Editing a nanobody against a Thorarchaeota MarR-type protein

The target was an HTH marR-type domain-containing protein from Candidatus Thorarchaeota.

Target sequence: MAFQLPGSALVVLRSLARSGPMSPKEITSTTKLPPRTVSSAIKRLSRLRLLRRVPDLQDMRKCLYGPNLEVAKEMVTKYGSDSMVAVQLSLILAVR

Starting nanobody, numbered sequentially along the chain: QVQLVESGGGSVQAGGSLRLSCAASGVTSSIVNMGWFRQAPGKQREFVAAIRIPSGSTYYADSVKGRFTITRDNAKNTMYLQMDSLKPEDTAVYYCNAILSLEDDDYAQYWGQGTQVTVSS

The two are predicted to dock like this:
Amino acid sequence: MAFQLPGSALVVLRSLARSGPMSPKEITSTTKLPPRTVSSAIKRLSRLRLLRRVPDLQDMRKCLYGPNLEVAKEMVTKYGSDSMVAVQLSLILAVR
Amino acid sequence: QVQLVESGGGSVQAGGSLRLSCAASGVTSSIVNMGWFRQAPGKQREFVAAIRIPSGSTYYADSVKGRFTITRDNAKNTMYLQMDSLKPEDTAVYYCNAILSLEDDDYAQYWGQGTQVTVSS
């Protein structure tokens, strides 16, 4: 009910939905958020399974983060469409 | 079944140009990254260029920056590598690669069979 994403996590997730998979450095550059804020947002979103990992072709030992839009859809259903988190995620799903 | 088919390889003199193509077929999931790698005889396979989807952001190995250009035809699942100002050290087998995003935090990676590029002095 009161559960919602922090603003920085929402900014990061929206950026990924718009641009596709990015490294933490690219997320920082694109969102203009501080690096520590980006790191915290990635951790939060990862715990919620709202991110997926994709290999970085430039360096296969590193990963890119992309949005997990299927989990976002599942969360909208789980929390109900008028919950705060569902409203946030519905806006992300609409970026397309 | 996903298949990547390269074409456009061949022999050219130094300073010349070639254009490689990579056509993806059988794609039922979203392609999120496509790229080119190359492998010269006796060397490890190395990254050449990549393009991210949907942003269209491009990335190049330092050795090819300013000479190679990667592009993608959005209407087709086809990627191109324009190679200009070719040097003998660009001689290699060039491989296409694609990363597809799957359900449940999974991805699939596919490789083409390669196309030979030979640059003579």

All structures and binding outcomes described here were computed rather than measured.

The first step combined A50I and E103H. Binder A50 in CDR2 rested against target L57, while E103 in CDR3 lay near the like-charged target E70. The pair was predicted to be severely damaging, and the starting design remained the template, the basis for further edits. No reliable binding pose emerged. Isoleucine may have crowded target L57, although the two edits could not be judged separately.

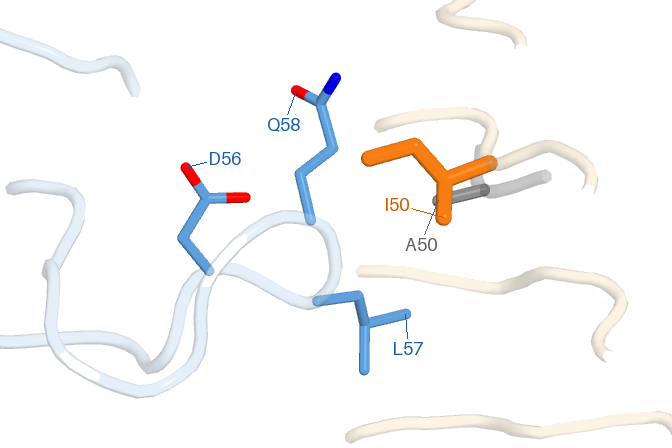
Binder edit A50I beside target D56, L57 and Q58, with the old side chain gray, the new one orange and target residues blue. These views use one predicted model apiece and draw its polar contacts as dashes; the discussion ignores those that don't recur across predictions.

The next step paired N33S with E103Q. Binder N33 in CDR1 lay against target L57, and E103 again faced target E70. This design outperformed the template in silico and replaced it. The new serine only grazed target L57, as the glutamine did target E70. Removing a repulsion between two acids was a plausible benefit, but the smaller residue at position 33 could also have helped.

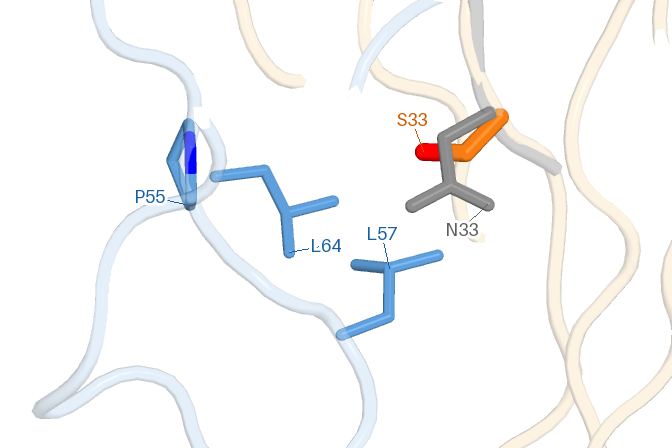
Binder edit N33S with target P55, L57 and L64.

M34Y and L102E came next. Binder M34 in CDR1 had marginal contact with target L57, and L102 in CDR3 hydrogen-bonded through its backbone to target R52. Predicted binding was about the same, so the template was kept. Both positions retained their contacts, as suited a marginal site and a backbone bond. Elsewhere, gains such as a salt bridge from binder D105 to target R49 may have offset losses such as the hydrogen bond from binder S101 to target R52.

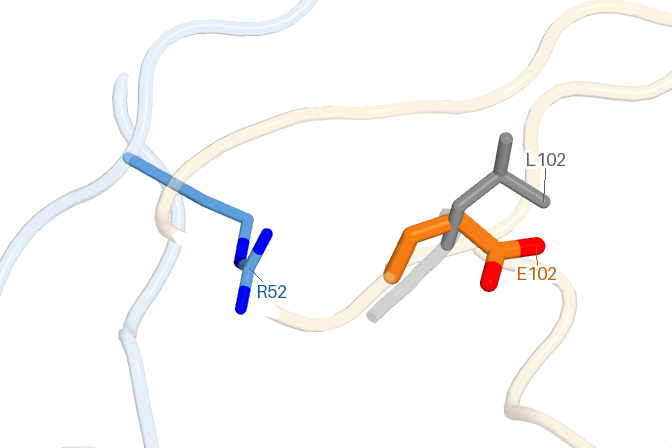
Binder edit L102E with target R52.

Y107E replaced a CDR3 tyrosine that lay across target V54 and P55. The edit was predicted to destabilize the complex greatly and was dropped. The nanobody could no longer be placed on the target with confidence. A charged glutamate was probably a poor substitute for an aromatic ring covering this nonpolar patch.

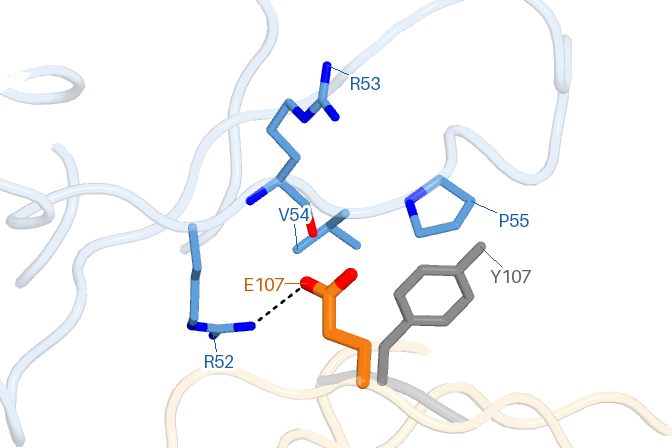
Binder edit Y107E with target R52, R53, V54 and P55.

Y59F removed the hydroxyl from a CDR2 tyrosine that hydrogen-bonded to target E26 and leaned on target Q58. The variant was predicted to bind more tightly and became the template. Phenylalanine kept the contact with target Q58 and gave up the hydrogen bond. That bond may not have repaid the cost of taking the hydroxyl out of water, leaving the ring as the useful part.

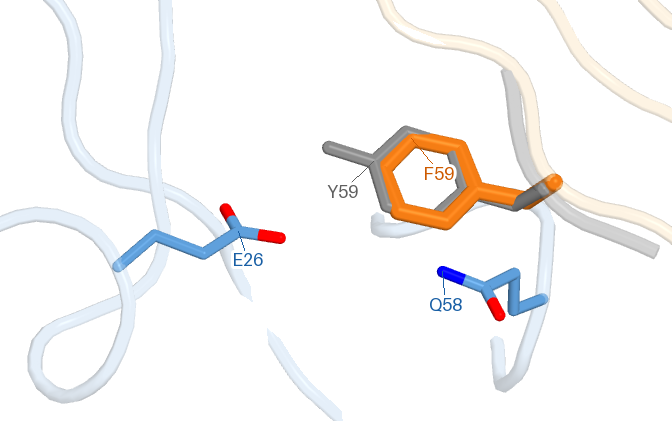
Binder edit Y59F with target E26 and Q58.

The following step made two CDR3 edits, D104G and Q109M. Binder D104 had no consistent partner, while Q109 touched target M60. The predicted effect was positive, and both were carried forward. The G104 backbone hydrogen-bonded to target R52, and M109 reached target P55 as well as M60. Glycine may have let the loop turn toward the arginine, and methionine suited its nonpolar neighbors, but neither contribution was isolated.

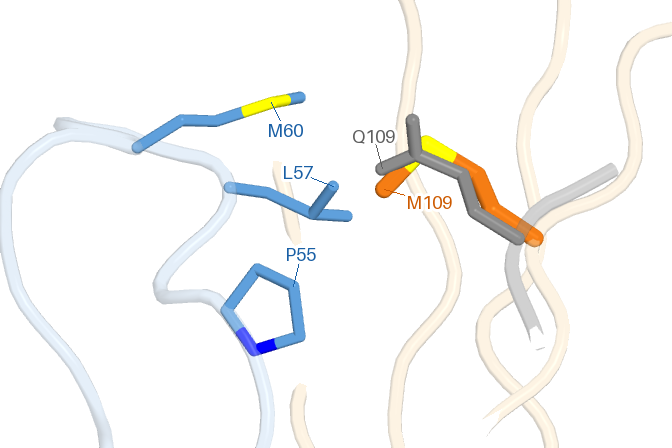
Binder edit Q109M with target P55, L57 and M60.

S55Y enlarged a CDR2 serine that sat against target S19 and shared a backbone-to-backbone hydrogen bond with it. It underperformed by a wide margin in silico and was discarded. Tyrosine still touched target S19, but the hydrogen bond disappeared, as did the contacts of binder V32 with target P21 and binder P54 with target S19. The bulky ring probably pushed this edge of the nanobody away.

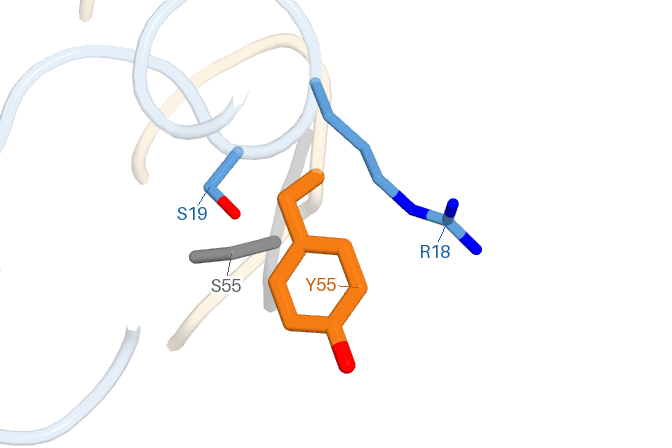
Binder edit S55Y with target R18 and S19.

G35Y added a large side chain in CDR1, where glycine had only brushed target L57. The design was predicted to bind more weakly, leaving the template unchanged. Tyrosine pressed against target L57 and hydrogen-bonded to its backbone, and binder M109 also reached that leucine. However, binder F47 and A50 lost target L57, and binder F37 lost target M60. The new contacts apparently came at the expense of a pocket that already fitted.

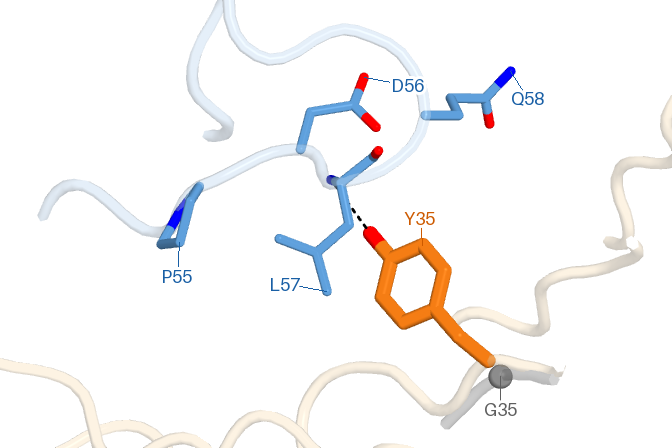
Binder edit G35Y with target P55, D56, L57 and Q58.

S55E revisited the binder serine that touched target S19 and bonded to its backbone. The predicted effect was negative, and serine stayed. Like tyrosine, glutamate kept contact with target S19 but lost the backbone hydrogen bond. The same loss with two chemically different residues suggested that close backbone pairing needed a small side chain.

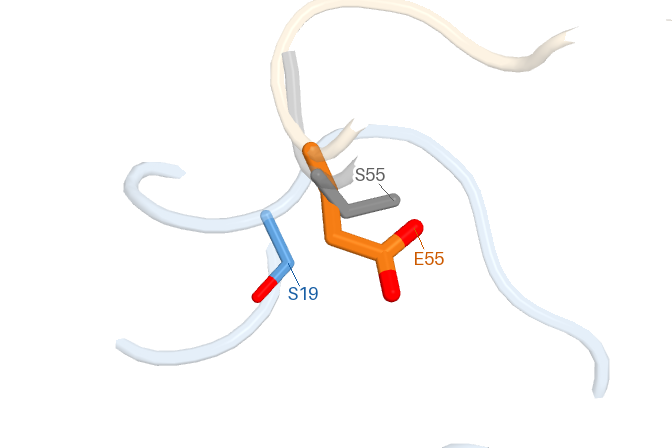
Binder edit S55E with target S19.

G35S was then combined with L102Y. Binder G35 lay at the fringe of target L57, and the L102 backbone bonded to target R52. The combination was predicted to be highly damaging and was not kept. The nanobody adopted a different pose, with S35 grazing target L91 and Y102 lacking a steady partner. Together with G35Y, this hinted that position 35 had little spare room, although the tyrosine at 102 could equally have been responsible.

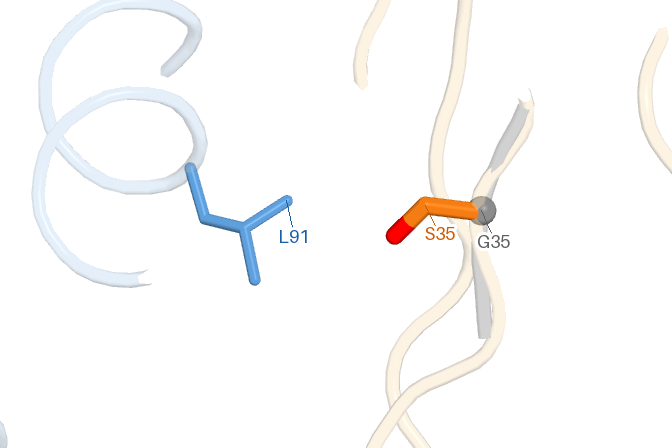
Binder edit G35S with target L91, the old binder overlaid on the new pose.

D106G removed an acidic CDR3 side chain at a position whose backbone hydrogen-bonded to target R52. The edit was predicted to stabilize the complex and joined the template. That bond persisted, and the backbone of binder G104 gained one to target N68. The added flexibility probably helped the loop present its backbone to the target.

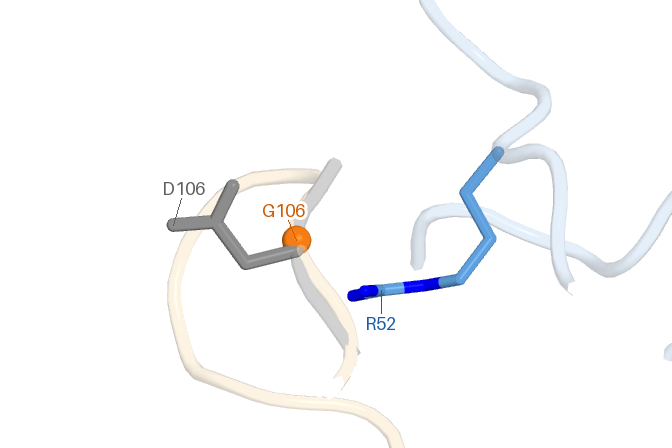
Binder edit D106G with target R52.

S101I changed a CDR3 serine that, in the current template, rested against target R52. It was predicted to be advantageous and was adopted. Isoleucine touched the same residue, so the contacts alone did not explain the gain. A larger nonpolar group may have covered the aliphatic stem of the arginine more fully.

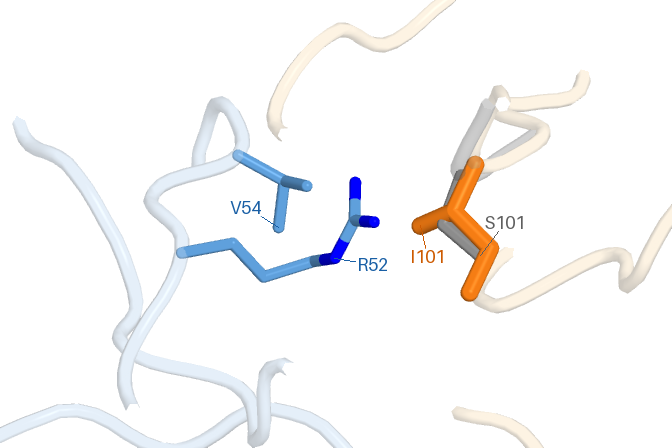
Binder edit S101I with target R52 and V54.

G104S put a small side chain on the CDR3 glycine whose backbone now bonded to target R52, N68 and E70. The edit was predicted to be tolerated, with no clear gain, and the template kept glycine. Serine retained only the bond to target R52, while binder Q103 settled against target E70. That added contact may have compensated for the lost bonds.

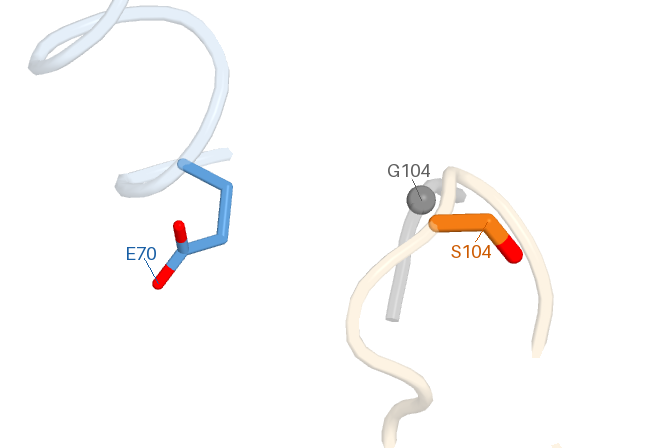
Binder edit G104S with target E70.

Another step joined P54D with G106A. Binder P54 in CDR2 touched target S19, and the G106 backbone bonded to target R52. The pair underperformed in silico and was set aside. Aspartate contacted target G20 instead, and alanine kept the backbone bond, but binder S55 lost its bond to target S19 and binder G104 its bond to target N68. Each edit may have disturbed its own loop, one by removing a rigid proline and the other by restricting a flexible glycine.

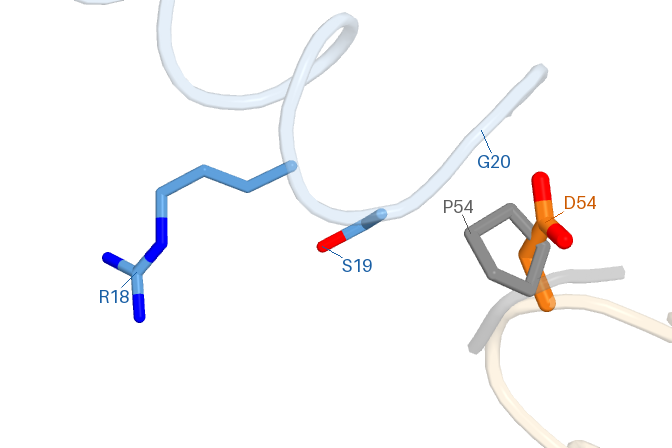
Binder edit P54D with target R18, S19 and G20.

I99V shortened a CDR3 isoleucine that spanned target V54, P55 and L57. The predicted effect was roughly neutral, and isoleucine remained in the template. Valine held target P55 and L57 but no longer reached V54. That contact seemed dispensable, perhaps because binder Y107 also covered target V54.

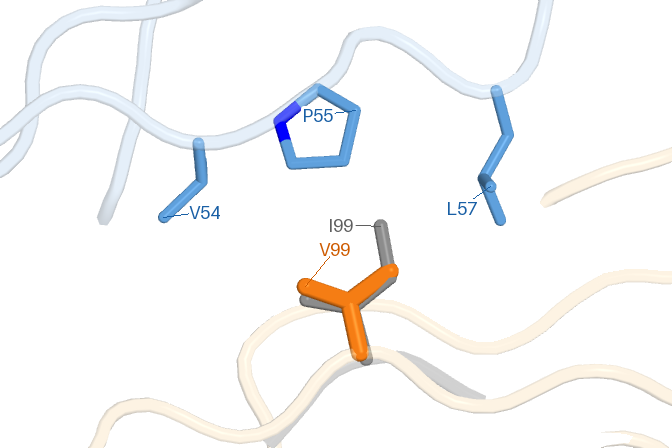
Binder edit I99V with target V54, P55 and L57.

R52E and Y107D were tried together. The binder's own R52, in CDR2, formed salt bridges with target E26 and D56, bonded to the backbone of target P21 and lay against target L64. Binder Y107 covered target V54 and P55. The design was predicted to bind far more weakly, and the template stood. In an altered pose, binder E52 formed a salt bridge with target R14, and the binder D107 backbone bonded to target Q4. Glutamate was probably repelled by the original acidic site, but Y107E had suggested that an acid at 107 could be disruptive by itself.

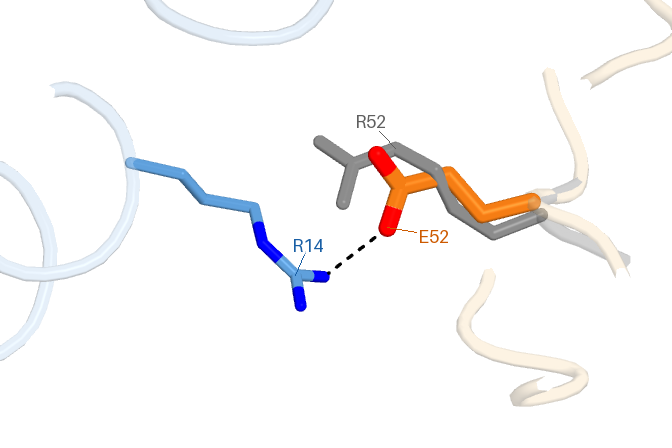
Binder edit R52E with target R14, the old binder overlaid on the new pose.

The best design was the template reached with S101I, carrying N33S, Y59F, S101I, E103Q, D104G, D106G and Q109M. It far outperformed the starting nanobody in silico, and its interface was predicted with confidence.

Final sequence: QVQLVESGGGSVQAGGSLRLSCAASGVTSSIVSMGWFRQAPGKQREFVAAIRIPSGSTFYADSVKGRFTITRDNAKNTMYLQMDSLKPEDTAVYYCNAILILQGDGYAMYWGQGTQVTVSS

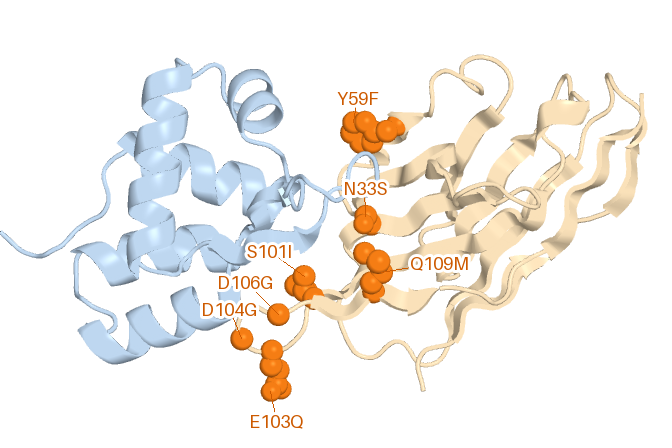
The whole final complex, with the target pale blue, the binder pale orange and side chains that differ from the start as orange spheres.

Overall, the predictions favored nonpolar cover for target V54, P55, L57 and M60. Binder F37, F47, A50, I99, Y107, M109 and W111 supplied it, with valine also acceptable at 99 and glycine at 35 apparently leaving room for target L57. Beside this patch, the favored design used arginine at binder position 52 for target E26 and D56, phenylalanine at 59 for target Q58, and proline at 54 with a small serine at 55 for a close approach to target S19.

Around target R52, the predictions favored a nonpolar side chain at binder position 101 and a flexible, less acidic CDR3 offering backbone hydrogen bonds from 102, 104 and 106. Glycine was preferred at 106, and either glycine or serine served at 104. They disfavored an acid at 107, tyrosine at 35, and bulky or acidic replacements at 55. Enlarging binder A50 or reversing the charge of binder R52 also looked risky, although those edits were tested only alongside others.